The binder covers a patch of β-strands and adjoining loops on a DUF3598 domain-containing protein from Cyanobacteriota. The strands offer a mixture of greasy and polar side chains, and the loops add glutamine, alanine and proline.

Target sequence: MTSQWDNFLRNLGEWHGTFASLDSQQREQSRTSSILTLEQGDDARLVRFGLQRWEDAALSGPAAERGTPSSAMQQDYRTLGKQVVFFPSGTFCKGSQQLAPGTAFGGEFGFLAGDRRHRLVILYSEVGRFERSVLIREFRAGTTTEEQPSLAAEQLLGSWQGEEATISADWLEPSVQAITTTIESADLAGVRWLPDAGGFRVPEQVSHRQAFLVEAWWKPGLNQLEHLMRRYDGSGAWQSATLRRLRR

The starting design is a helical minibinder of 70 residues: MPEDFKDFLREYFKGQLTPEQIERLIEEFEDYYERYREWFEKFPGELPNDGMKDLWDKLEELKDEILNEQ

The two are predicted to dock like this:
């Protein structure tokens, strides 16, 4: 399996998109337009991150044509934190390393395919109740790629083939296995469907005293499906992350 | 920082630090905890930079600093 850093580098580029804040029932509360850059300079171990956002969600094109951003940040990455796991395709998930009382659990699913990124941030209250999410849809600058329609469960049903990769909290025994799986209606019970061919399923309540799973799906093409799973043990510690990359 | 989170930290670091060291760790961590909450609420969906480590990475850093003072 390629290194975390090499997997992260798949995300390099200039990404144009939107950040949509959604409530606990996935109703959109606000939306901003964005330009996100991940650029490698002369130093191969340095990636420069930049993010600019504008209150006008309809803005497109280069940053110079958009006027003054409502927010801007930059940061440099020389290492990756332990809260994020990148898979070889560049798809990733991020989340709290430990759930504890009085802390707000958060996670992020980041799907990457070609000119598209589909990211979902999930945010819990300090008492462990699912509160809101942020849907982030991004496209490489200069492309005409458009977001996909919402999914319905029947589009995922049936037989799939592909790979399953698991990275565990000890980082010692990553696994990659070829799989064949059949998705049935019961497997998708409770999934909440999103714009741009995404979906997710998370517990309404989490606790450091009970194991739990947060998961997301993204369908980058008619015969392609990605499924991210992030698992926490019964002490609230992150246990593992799994990506299934499926085709049919 | 909520009292039940402080109680969690006392149990979590029990056997790793003395009770006095745990209270010092909690005291030193409180400002970072508040800044982290404020930053993360402002920039959801971004990877933290090197200057705003995950809470648990920062806790381990503080533990190591306290232990290295011996």
């Amino acid at each position: 399996m390629t290194s975390q850093w090499d997997n992260f580098l798949r995300n390099l580029g200039e990404w144009h998109g939107t950040f949509a804040s959604l409530d606990s029932q996935q109703r959109e509360q606000s939306r901003t337009s964005s330009i996100l850059t991940l650029e490698q300079g002369d130093d191969a171990r340095l990636v420069r991150f930049g993010l600019q956002r504008w209150e006008d969600a309809a803005l497109s094109g280069p940053a110079a044509e958009r006027g003054t951003p409502s927010s801007a940040m930059q940061q440099d990455y020389r290492t990756l934190g332990k809260q994020v796991v990148f898979f070889p395709s560049g798809t990733f998930c991020k989340g709290s390393q430990q759930l504890a009382p009085g802390t707000a659990f958060g996670g992020e699913f980041g799907f990457l395919a070609g000119d598209r990124r589909h990211r979902l941030v999930i945010l819990y209250s300090e008492v462990g109740r699912f509160e809101r999410s942020v849907l982030i849809r991004e496209f490489r600058a200069g492309t005409t790629t458009e977001e996909q329609p919402s999914l319905a469960a029947e589009q995922l049903l049936g037989s799939w083939q592909g790979e399953e990769a698991t990275i565990s909290a000890d980082w010692l025994e990553p696994s990659v296995q070829a799989i064949t799986t059949t998705i049935e209606s019961a497997d998708l019970a409770g999934v909440r469907w999103l714009p741009d061919a995404g979906g997710f399923r998370v517990p309404e309540q989490v606790s450091h005293r009970q194991a739990f799973l947060v998961e997301a799906w993204w369908k980058p093409g008619l015969n392609q499906l990605e499924h991210l799973m992030r698992r926490y043990d019964g002490s609230g510690a992150w246990q593992s992350a799994t990506l299934r990359r499926l085709r049919r | 920082m909520p009292e039940d989170f402080k109680d969690f930290l006392r149990e979590y670091f029990k056997g790793q630090l003395t009770p006095e060291q745990i209270e010092r760790l909690i005291e030193e961590f409180e400002d970072y905890y508040e800044r982290y909450r404020e930053w993360f609420e402002k920039f959801p969906g971004e990877l933290p930079n090197d200057g705003m480590k995950d809470l648990w990475d920062k806790l381990e850093e503080l533990k190591d600093e306290i232990l290295n003072e011996q």

Every structure and every change in binding described here is computed, and none is confirmed by measurement. All mutations are in the binder, and each round is compared with the working design, the best so far.

## Round 1: Y36Q and F40L

Both positions lie in helix 2, where Y36 has no steady target contact and F40 packs against target L123. The binder bearing Y36Q and F40L is predicted to stick better than the starting design, and becomes the working design.

Neither new residue holds a steady contact. Nearby, binder W39 settles against target M73, and binder E46 pairs with target R119 while approaching the like-charged E108. Smaller side chains may let this region reseat, but neither mutation can be credited alone.

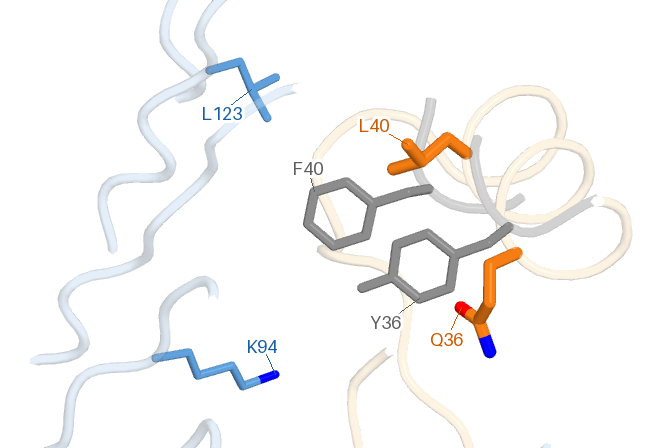
F40L and Y36Q near target K94 and L123, with old side chains in gray, new ones in orange and target residues in blue. Here and below, any dashes link polar atoms that lie close in one sampled model; only those that persist from model to model count as bonds in the text.

## Round 2: N68S

N68, at the end of helix 3, makes no steady contact. On the matter of N68S, predicted binding is essentially unaffected, and the working design stands. Serine also stays clear of the target, which probably explains the indifference.

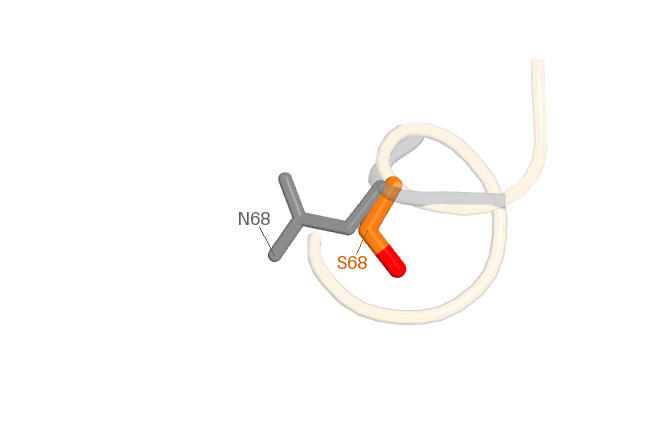
N68S, with no target residue close enough to draw.

## Round 3: F8W and D54S

F8 in helix 1 packs against target Q98, A100, P101 and H208. D54, in the long loop before helix 3, rests on target Q83 and Q97, hydrogen bonding to the latter's side chain and backbone. The variant's computed affinity is lower, and it is set aside.

Tryptophan loses target H208, while serine keeps only a side-chain hydrogen bond to Q97. A larger ring that fits poorly, a shorter side chain that grips less, or both could be responsible.

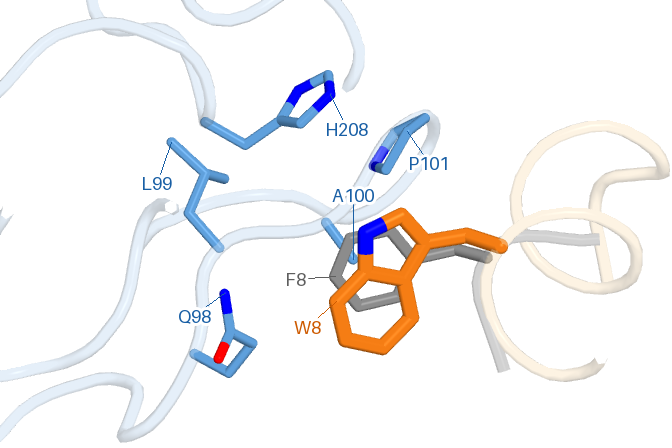
F8W beside target Q98, L99, A100, P101 and H208.

## Round 4: D54V

This mutation alone replaces the aspartate that engages target Q83 and Q97. In the modelled complex, D54V is a strongly affinity-reducing change and is discarded.

No reliable binding arrangement emerges, so new contacts cannot be described. Valine's branched hydrocarbon side chain cannot hydrogen bond, a plausible handicap among glutamines.

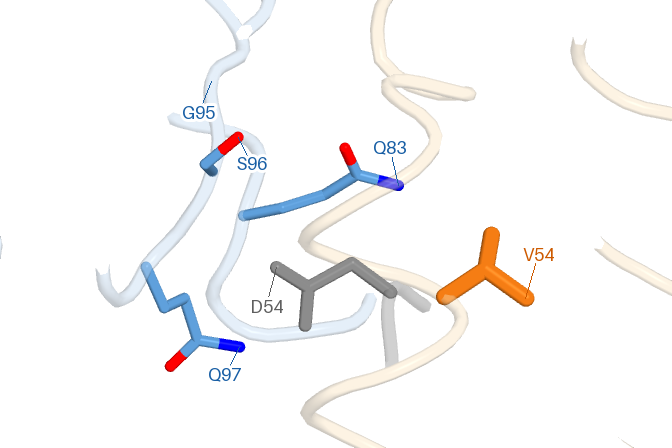
D54V laid onto the earlier design's pose, near target Q83, G95, S96 and Q97.

## Round 5: F5Q and F43W

F5 in helix 1 lies against target A100 and T103, and F43 in the long loop against target A72 and M73. According to the prediction, F5Q with F43W makes the binder far worse at holding the target, so neither is kept.

Tryptophan adds contacts with target L51 and S71, but glutamine touches only G102, and binder P2, D4 and F8 all lose some packing. Removing a hydrophobic anchor may loosen helix 1, although the tryptophan could share the blame.

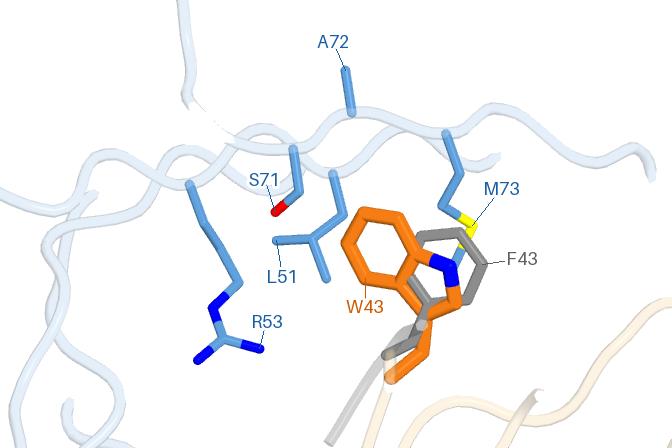
F43W beside target L51, R53, S71, A72 and M73.

## Round 6: D54E and D57E

Like D54, D57 in helix 3 hydrogen bonds to target Q97, and it also reaches the backbone of target K82. The calculations indicate that lengthening both to glutamate strongly disfavors complex formation, and the pair is dropped.

The variant cannot be placed on the target with confidence. Since charge is preserved, the extra methylene groups may push the carboxylates out of register with their partners.

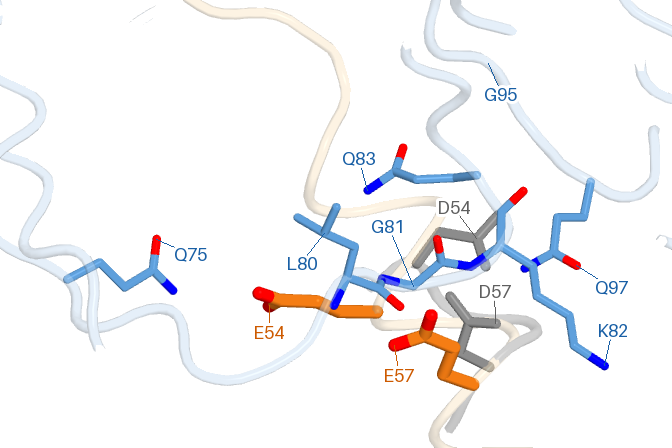
D54E and D57E laid onto the earlier design's pose, near target residues including K82, Q83 and Q97.

## Round 7: L47M, D50E and W56F

In the long loop, L47 packs against target K94, G106 and G107, while D50 grazes Q75. W56 in helix 3 covers target Q97 and Q98 and hydrogen bonds to the Q98 backbone. The binder bearing all three mutations is expected to stick better, and becomes the working design.

E50 hydrogen bonds to target T79, F56 rests on Q98 and A100, and M47 only brushes K94. Glutamate's reach and phenylalanine's compact ring may suit these loops, but their contributions cannot be separated.

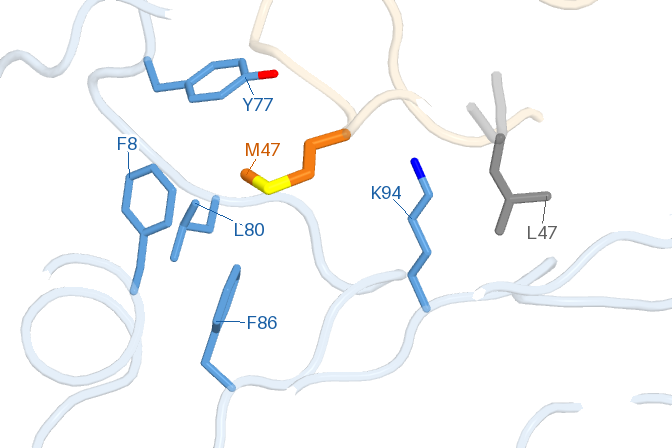
L47M with the old binder laid onto the new pose, near target F8, Y77, L80, F86 and K94.

## Round 8: K53Q

K53 sits in the long loop without a steady target contact. With K53Q, predicted binding suffers, and lysine stays.

Glutamine makes no steady contact either, but binder E50 trades target T79 for a salt bridge with K94, and binder N49 leaves target Y77. The lysine may help position the loop indirectly.

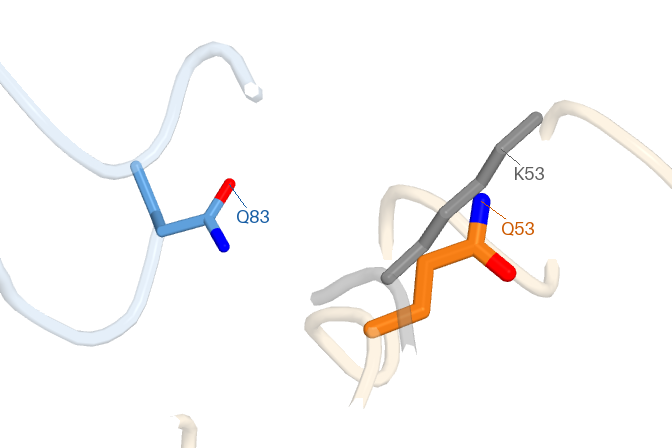
K53Q near target Q83.

## Round 9: D4A

D4 in helix 1 leans on target P101. The D4A variant's affinity, as modelled, is about the same, so the working design is unchanged. Alanine only skims the proline, suggesting that this contact and the negative charge contribute little.

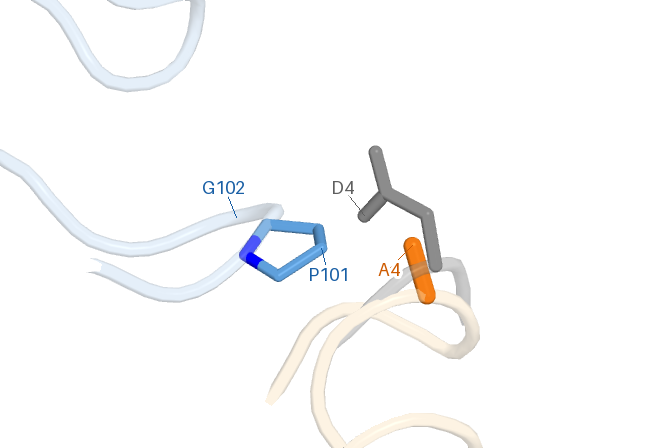
D4A beside target P101 and G102.

## Round 10: R37K

In the working design, R37 of helix 2 makes only glancing contact with target E126. R37K is predicted to be an affinity-enhancing change and is carried forward.

Lysine forms a salt bridge with E126, perhaps because its shorter side chain places the charge more conveniently. Binder P44 and P48 also gain backbone hydrogen bonds to target R53 and K94, and binder M47 reaches target V121.

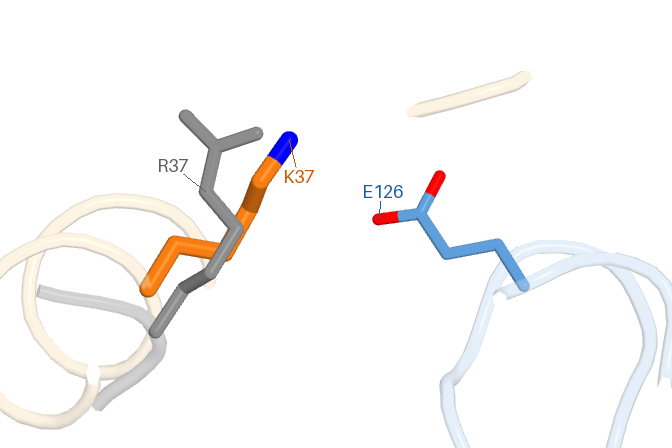
R37K beside target E126.

## Round 11: D64K and N68S

Neither helix 3 residue has a steady partner on the target. According to the prediction, these mutations make the binder worse at holding on, and they are not retained.

The replacements also stay off the target, so contacts do not explain the loss. The earlier neutrality of N68S points tentatively to the charge reversal at position 64.

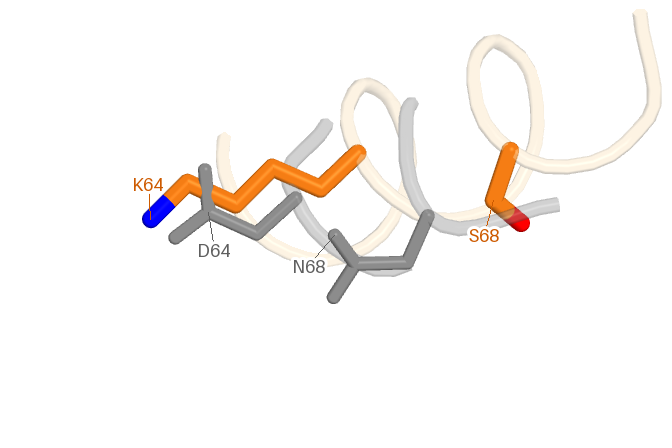
D64K and N68S, with no target residue close enough to draw.

## Round 12: F8Y, N49S and D64K

F8 packs against target Q98, A100, P101 and H208. N49 in the long loop lightly touches target M73, Q75, Y77, Q83 and K94, while D64 has no steady contact. The calculations indicate that this combination strongly disfavors complex formation, and it is rejected.

Y8 hydrogen bonds to target Q98 and S49 to Q75, with K64 still uninvolved. Yet binder Y12 leaves target Q98, and binder P44 loses its bond to target R53. The new hydrogen bonds may come at the expense of the surrounding fit.

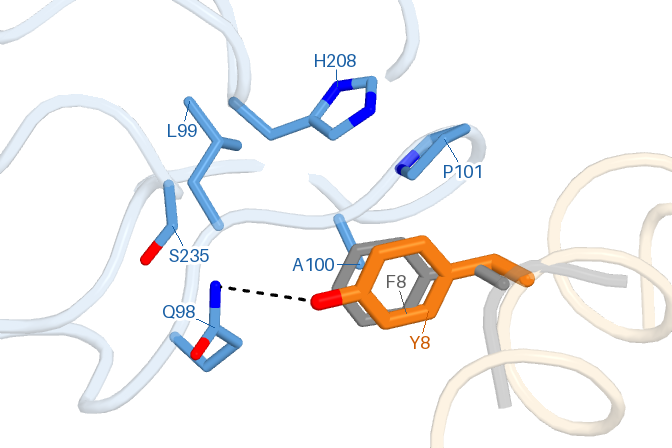
F8Y beside target Q98, L99, A100, P101, H208 and S235.

## Round 13: E41R and N49S

E41 has no steady target contact, and N49 has only its light ones. The binder bearing E41R and N49S is predicted to stick less well, leaving the working design in place.

R41 finds no partner. S49 bonds to target Q75 and packs against Y77, but binder E50 loses target L80 and G81, and binder P48 loses its bond to target K94. Either mutation might unsettle the loop.

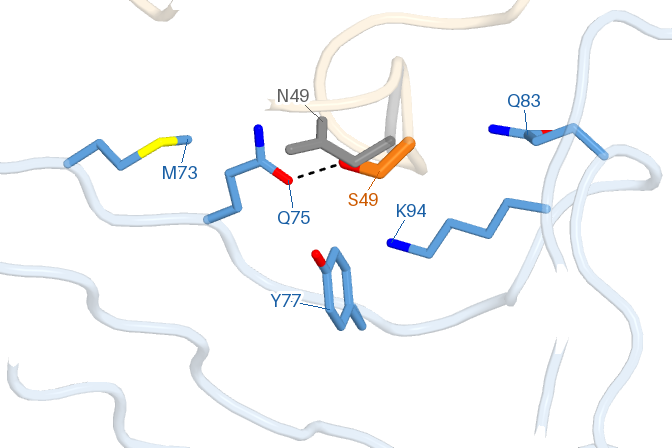
N49S among target M73, Q75, Y77, Q83 and K94.

## Round 14: N49S and D64K

The lightly engaged N49 and the uninvolved D64 now change without F8Y. Computed binding suffers, and the pair is set aside.

Serine again bonds to target Q75, while binder P44, E46 and M47 each lose contact with part of the target. The loss is milder than in round 12, which suggests that tyrosine at position 8 carries its own cost.

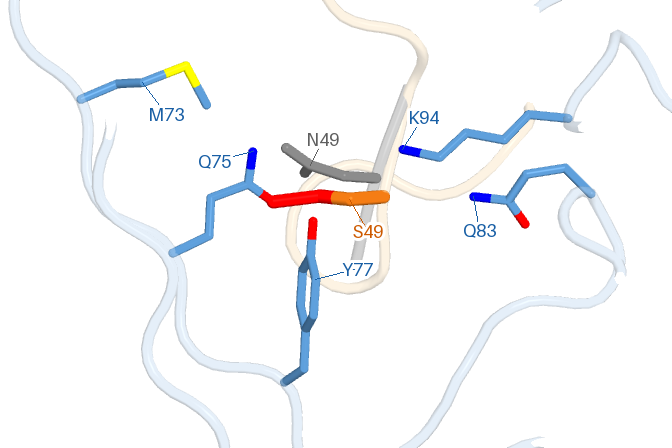
N49S among target M73, Q75, Y77, Q83 and K94.

## Round 15: N49S and K53Q

Both residues belong to the long loop, where N49 brushes the target and K53 has no steady contact. The variant's predicted affinity is far lower, and it is not adopted.

S49 merely grazes target Q83 and K94, Q53 remains unengaged, and binder E50 loses target T79 and G81. The drop exceeds that for K53Q alone, implying that serine adds to the disturbance.

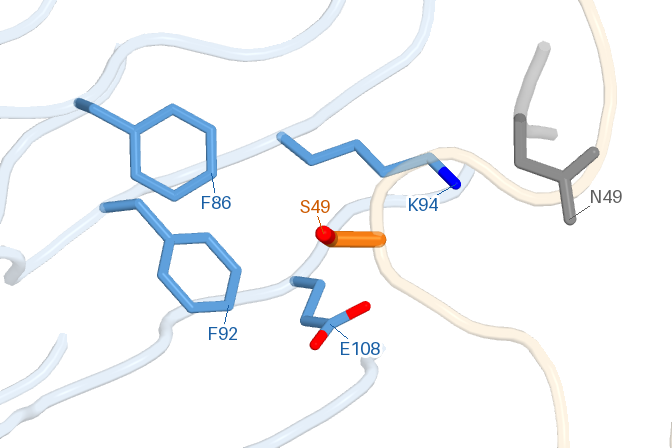
N49S with the old binder laid onto the new pose, near target F86, F92, K94 and E108.

## The final design

The best design comes from round 10 and carries Y36Q, R37K, F40L, L47M, D50E and W56F. It is predicted to bind far better than the starting design, with a confidently modelled interface.

Final sequence: MPEDFKDFLREYFKGQLTPEQIERLIEEFEDYYERQKEWLEKFPGEMPNEGMKDLFDKLEELKDEILNEQ

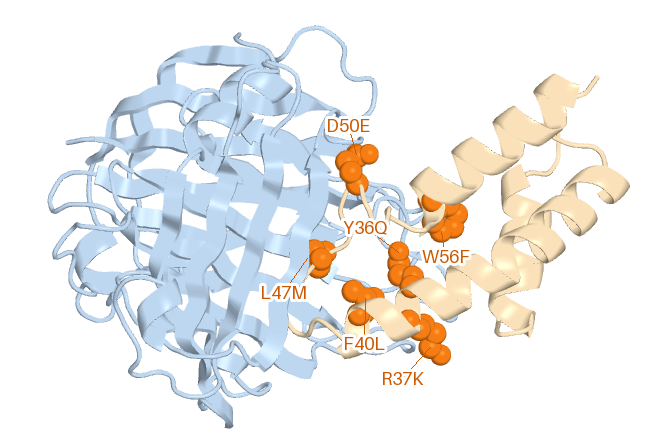
The final complex, with the target in pale blue, the binder in pale orange and side chains that differ from the start as orange spheres.

## What this target wants

The predictions favor phenylalanines at binder positions 5, 8 and 56, against the target loop from Q98 to T103. Along the strands, binder W39 and F43 cover target M73, and M47 lies across target K94, G106, G107 and V121, although its individual benefit is untested.

The favored polar groups have a particular reach: lysine at binder position 37 for target E126, glutamate at 50 for the target loop from T79 to G81, and aspartate at 54 for target Q83 and Q97.

Positions 4 and 68 tolerate the small replacements tried. The predictions argue against valine at 54, glutamine at 53 and tyrosine at 8. On evidence from combined mutations, they also discourage glutamine at 5, tryptophan at 8, serine at 49, lysine at 64 and lengthening both D54 and D57.